Nanobody variants against an antibiotic biosynthesis monooxygenase

Our target is an antibiotic biosynthesis monooxygenase from Actinomycetota: MAGIVHIPFYATVFRGDKLEAALAELGPLTLRYGATQYAVHRNRDDRYKILFMATFEDKGGWDRFWDGPEARHFRAANQSYFQVPLVYTWNDLVVEGRFEPEPARAGLGNGREPGELGDVA

The starting nanobody, numbered sequentially along its chain, is: QVQLVESGGALVQPGGSLRLSCAASGFGFITVMSRWYRQAPGKEREWVAYILRNTGRTSYEDSVKGRFTISRDDARNTVYLQMNSLKPEDTAVYYCAKFILDRDGYASYSWGQGTQVTVSS

Folding the sequences together gives this model.
């Protein structure tokens, strides 16, 4: 059953940018475990709040990721950057979507640089 | 198979300026984040700056804030480090790194071979 994980992180004093960078690295690592989407959002009003989100086709993929070597390393290496305990929630995926109103967005939306010439990844 | 080539390292006088370039080549990848690191003789490699691909958000190590600026040129597939007000302690080999995501969903760092910056008084 598909679902979405939410982990609200709260950075420790002066560690917001370090936590942001660490979470930016963590997000893509979910893909090898069956994640279909990931996002990291930093709160504009409280720069200490950073939300990690990942959509999985089943809970088993999330469990293997979170208990796997990359996520364990993330927690061990970065534990001074965020407040504990981490409380993740597993949520039903009621609906998701992406609106791409025109092909012109493909150049930016894929993150592919011009020197990477080829298709949108 | 991403290749990163740094250039622009030189010998400069204290107070001088220098712009480093990191050109990326290859295909089939998306950049998540680009970074500059440096390593002085006999010291550990230290983080200098990063730029997030999706938002363009930048961050800097405290010792270079206000003097160094990371930027990118997507058309040239190149990341820059503008270094102003250079000091002898900025002497190091400067490395470009990119956290990339390939078409198979694997994420990893790609590194350049480095470019030498020497600030001589």
């Amino acid at each position: 059953m598909a679902g979405i994980v939410h982990i609200p992180f709260y950075a420790t004093v002066f560690r917001g940018d370090k936590l942001e960078a660490a979470l930016a690295e963590l997000g893509p690592l979910t893909l090898r475990y069956g994640a279909t989407q990931y996002a990291v959002h930093r709160n504009r009003d409280d720069r200490y709040k950073i939300l990690f989100m990942a959509t999985f086709e089943d809970k088993g993929g999330w469990d293997r990721f979170w208990d796997g070597p990359e996520a364990r390393h993330f927690r061990a290496a970065n534990q001074s950057y965020f407040q504990v305990p981490l409380v993740y929630t597993w949520n039903d995926l009621v609906v998701e979507g992406r609106f791409e109103p025109e092909p012109a967005r493909a150049g930016l939306g894929n993150g592919r640089e011009p020197g990477e010439l080829g298709d949108v990844a | 198979q991403v290749q990163l080539v740094e250039s622009g390292g030189a010998l400069v006088q204290p107070g001088g300026s220098l712009r480093l370039s990191c050109a990326a080549s290859g295909f089939g990848f998306i950049t998540v984040m680009s970074r500059w690191y440096r390593q002085a003789p006999g010291k550990e490699r230290e983080w200098v700056a990063y730029i997030l691909r999706n938002t363009g958000r930048t961050s800097y190590e405290d010792s270079v804030k206000g003097r160094f600026t990371i930027s990118r040129d997507d058309a040239r597939n190149t990341v820059y480090l503008q270094m102003n007000s250079l000091k002898p302690e900025d002497t190091a080999v400067y490395y470009c790194a990119k956290f990339i995501l390939d078409r198979d969903g694997y994420a990893s760092y790609s590194w350049g071979q480095g470019t030498q910056v020497t600030v001589s008084s």

Every structure and outcome here is a computed prediction, with no binding experiment behind it.

1. We begin with S to E at position 59, in the binder's CDR2. The calculation disfavors it against the starting nanobody, our first reference. The serine hydrogen bonds to the target's D17, while the new design cannot be placed reliably. Putting one acidic side chain beside another probably turns attraction into repulsion.

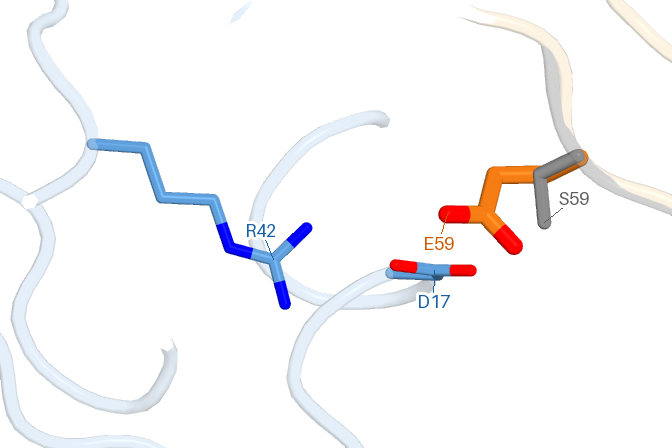
S to E at position 59, overlaid on the earlier pose, with the old side chain gray, the new one orange and target residues D17 and R42 blue. These views use one predicted model apiece and draw its polar contacts as dashes; a bond that most other predictions lack is treated as absent in the text.

2. Next come two CDR1 swaps, G to N at position 28 and T to E at position 31. Together they are disfavored. Neither original residue touches the target consistently, and the design has no dependable pose, so contacts don't explain this result.

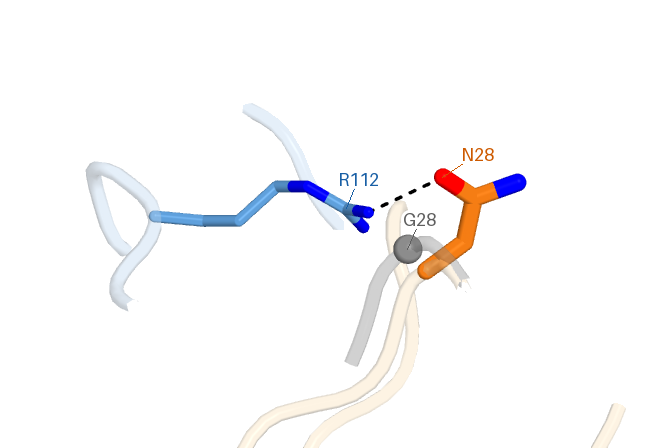
G to N at position 28, with the target's R112.

3. In CDR3, we pair R to S at position 103 with Y to G at position 109. The calculation disfavors the pair. The binder's R103 has no stable partner, but its Y109 leans against the target's E25 and hydrogen bonds to it. Losing that tyrosine is the likelier cause, though the swaps come together and the new pose is uncertain.

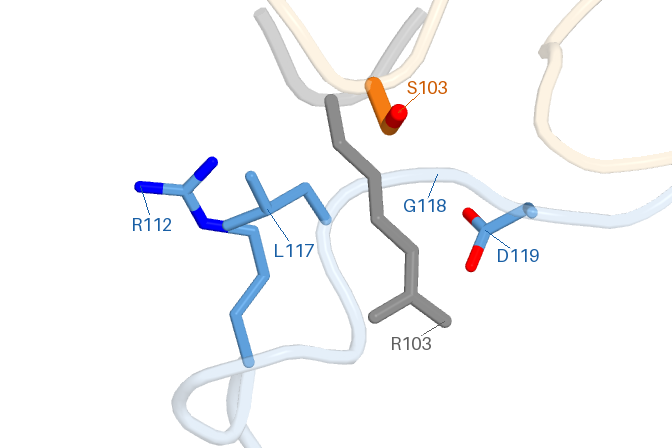
R to S at position 103, with target residues R112, L117, G118 and D119.

4. Now take R to A at position 53, in CDR2, with L to I at position 101, in CDR3. This design is favored and becomes the reference. Position 53 makes no lasting contact either way. At 101, leucine meets the target's L31, whereas isoleucine also reaches P28, and the pose shifts. Branching nearer the backbone may suit this hydrophobic patch of helix, but we can't credit either swap alone.

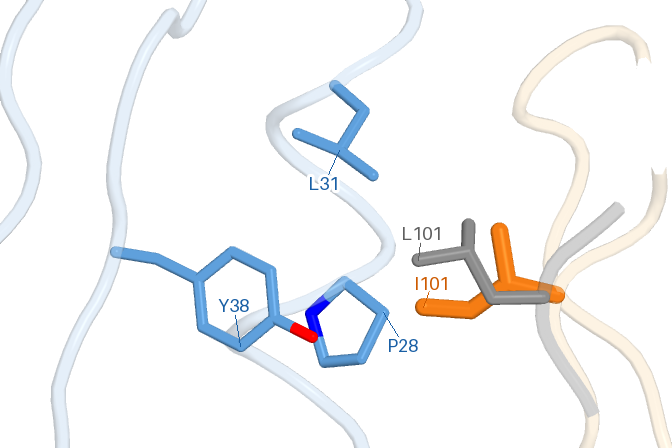
L to I at position 101, with target residues P28, L31 and Y38.

5. What about Y to K at position 109? It is strongly disfavored. Lysine could in principle form a salt bridge with the target's E25, yet no trustworthy pose emerges. A flexible, charged chain seems a poor substitute for a ring that rests against E25 and holds a hydroxyl toward it.

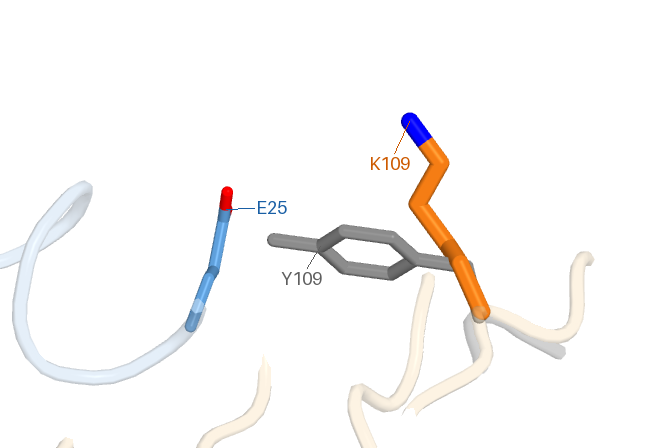
Y to K at position 109, overlaid on the earlier pose beside the target's E25.

6. We combine M to L at position 33, in CDR1, with R to L at position 57, in CDR2. The calculation disfavors this heavily. In the reference, the methionine lies against the target's A21 and E25, and the arginine forms salt bridges with its D17 and E20. The design can't be placed with confidence. Leucine cannot pair with those acids, though either swap could be responsible.

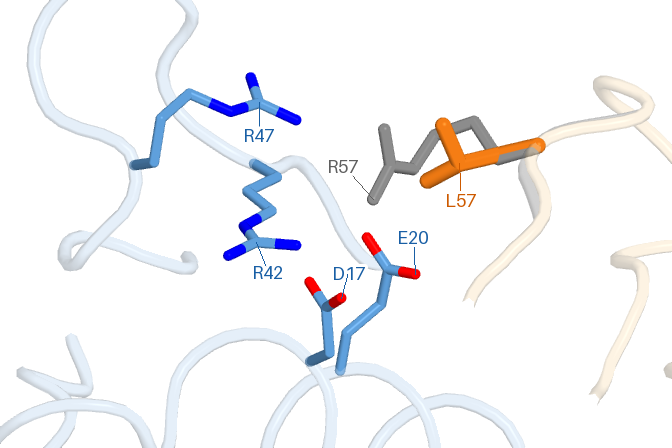
R to L at position 57, overlaid on the earlier pose with target residues D17, E20, R42 and R47.

7. Here R to Y at position 57 accompanies A to P at position 107, in CDR3. The design is disfavored by a wide margin, and its pose is unresolved. Tyrosine lacks the charge for the arginine's salt bridges, and proline may distort the loop where alanine touches the target's P28. Removing the arginine should ease repulsion from the target's R42 and R47, but any such relief appears outweighed.

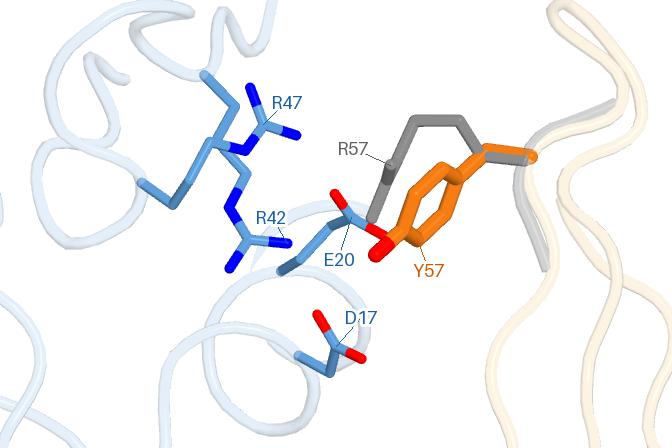
R to Y at position 57, overlaid on the earlier pose with target residues D17, E20, R42 and R47.

8. Our next swap is S to G at position 108, in CDR3. The calculation favors it, so we carry it forward. Neither residue has a regular target partner, leaving the gain unexplained by contacts. Perhaps glycine's backbone freedom helps the loop settle.

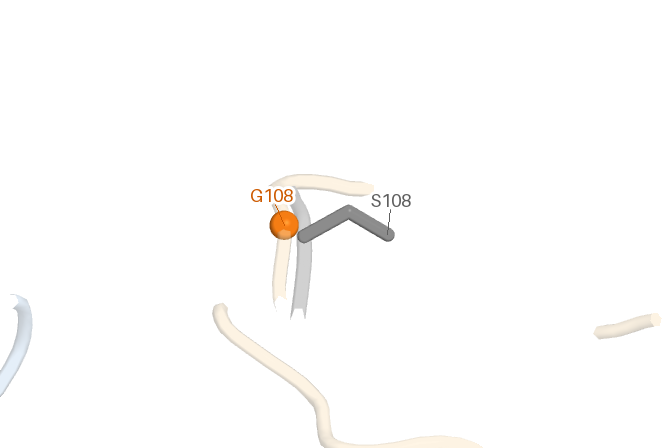
S to G at position 108, with the old binder overlaid on the new pose and no target residue near enough to draw.

9. We try I to Y at position 101, and it is disfavored. Both side chains cover the target's P28 and L31, but other contacts change. The binder's V32 gains contact with target A24, and its G105 backbone hydrogen bonds to target R32. Meanwhile, the binder's Y106 and A107 lose their packing against target R32 and P28, respectively. The larger ring may fit only at its neighbors' expense.

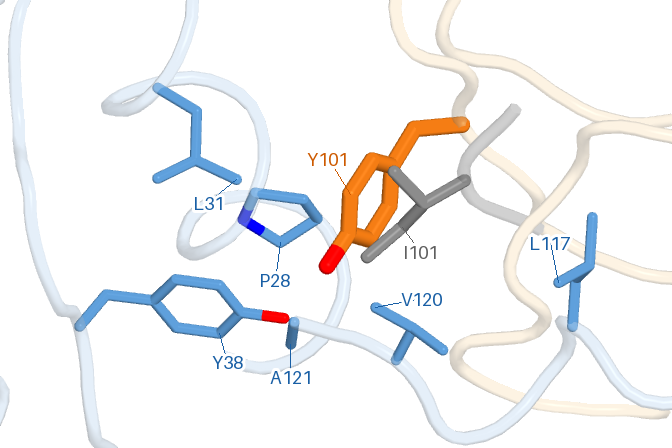
I to Y at position 101, with target residues including P28, L31 and Y38.

10. With R to T at position 103, the calculation has no real preference, and the reference stays. Arginine only grazes the target's G115, and threonine finds no consistent partner, suggesting that this side chain contributes little.

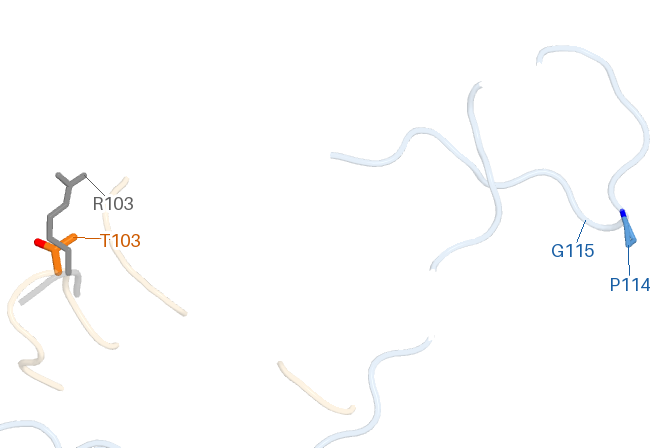
R to T at position 103, with target residues P114 and G115.

11. Consider Y to F at position 109. This swap is sharply disfavored. Phenylalanine keeps the ring but lacks the hydroxyl that bonds to the target's E25, and no reliable pose remains. Taken with the lysine result, this suggests that the site needs a hydrogen bond donor presented just as tyrosine presents it.

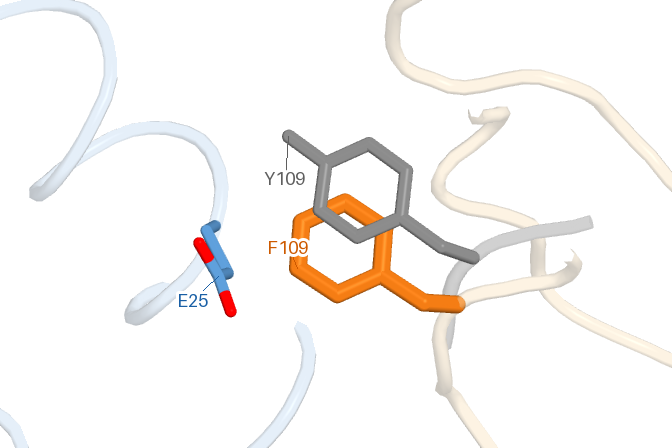
Y to F at position 109, with the target's E25.

12. Staying in CDR3, we make G to L at position 105. It is favored, giving us a new reference. Glycine only brushes the target's P28, L31 and R32, while leucine settles against L31 and R32 as the pose shifts. The gain plausibly comes from burying nonpolar surface, which even arginine offers along its stem.

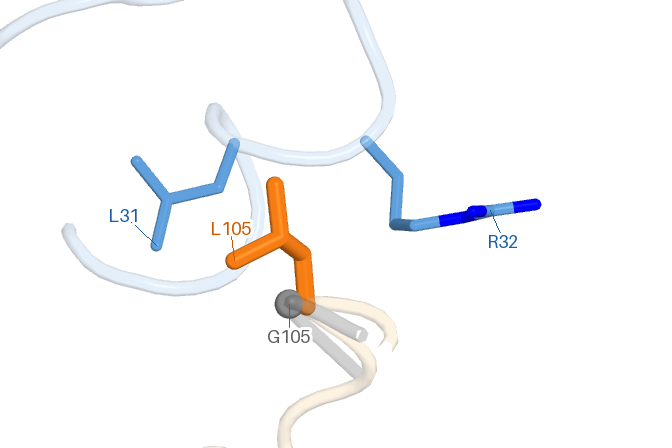
G to L at position 105, with target residues L31 and R32.

13. Near the start of CDR3, we swap F to S at position 99. The calculation strongly disfavors it. Phenylalanine spans the target's E25 and P28; serine touches E25 and hydrogen bonds to it, but misses P28. The binder's Y109 also loses its hold on E25, and its D104 backbone no longer bonds to target R32. The ring apparently supports the surrounding loop.

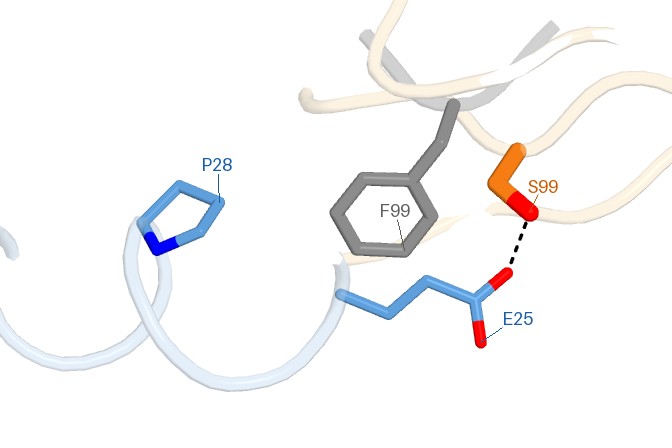
F to S at position 99, with target residues E25 and P28.

14. Then comes L to E at position 105, which is greatly disfavored. We might expect a salt bridge with the target's R32, but none appears. The pose moves, and glutamate keeps only the contact with target L31. Holding a charge against that hydrophobic side chain is probably costly.

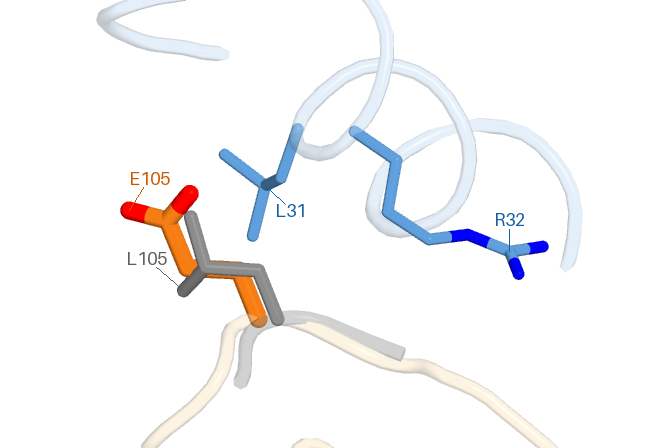
L to E at position 105, with target residues L31 and R32.

15. Back in CDR2, we try L to F at position 52. The calculation disfavors the swap. Leucine rests against the target's E20, and phenylalanine extends to A24 as well. The added contact doesn't explain the decline, though the ring may be an awkward fit.

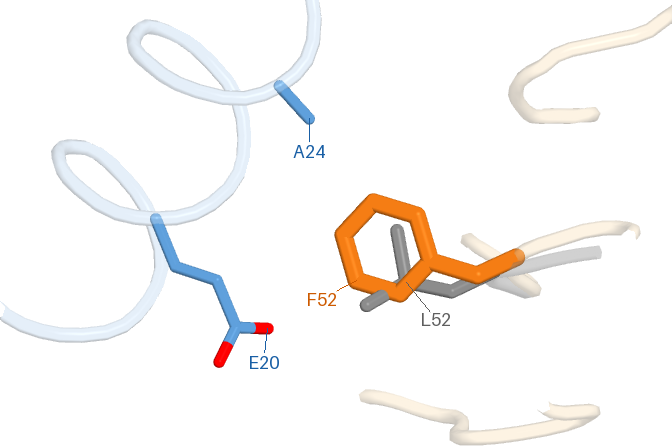
L to F at position 52, with target residues E20 and A24.

The best overall is design 12: QVQLVESGGALVQPGGSLRLSCAASGFGFITVMSRWYRQAPGKEREWVAYILANTGRTSYEDSVKGRFTISRDDARNTVYLQMNSLKPEDTAVYYCAKFIIDRDLYAGYSWGQGTQVTVSS

It carries R to A at position 53, L to I at position 101, G to L at position 105 and S to G at position 108. The calculation strongly favors it over the start, with moderate confidence in its interface.

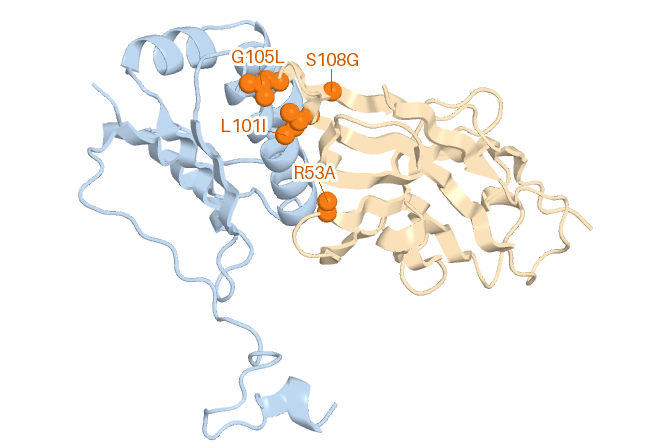
The final complex, with the target pale blue, the binder pale orange and side chains that differ from the start as orange spheres.

So what does this target want? Along its acidic helical surface, the predictions favor positive charges and hydrogen bond donors. The binder's R35 and Y109 meet target E25, its Y50 and R57 meet target E20, and its small, neutral S59 meets target D17. Single swaps support Y109 and S59; R57 changes only alongside other residues, and R35 and Y50 go untested.

Around the target's P28, L31 and R32, the predictions favor hydrophobic cover from CDR3: an aromatic ring at 99, isoleucine at 101 and leucine at 105, with glycine nearby at 108. They argue against acids at binder positions 59 and 105, bulky rings at 52 and 101, shrinking F99, and giving up the hydroxyl of Y109.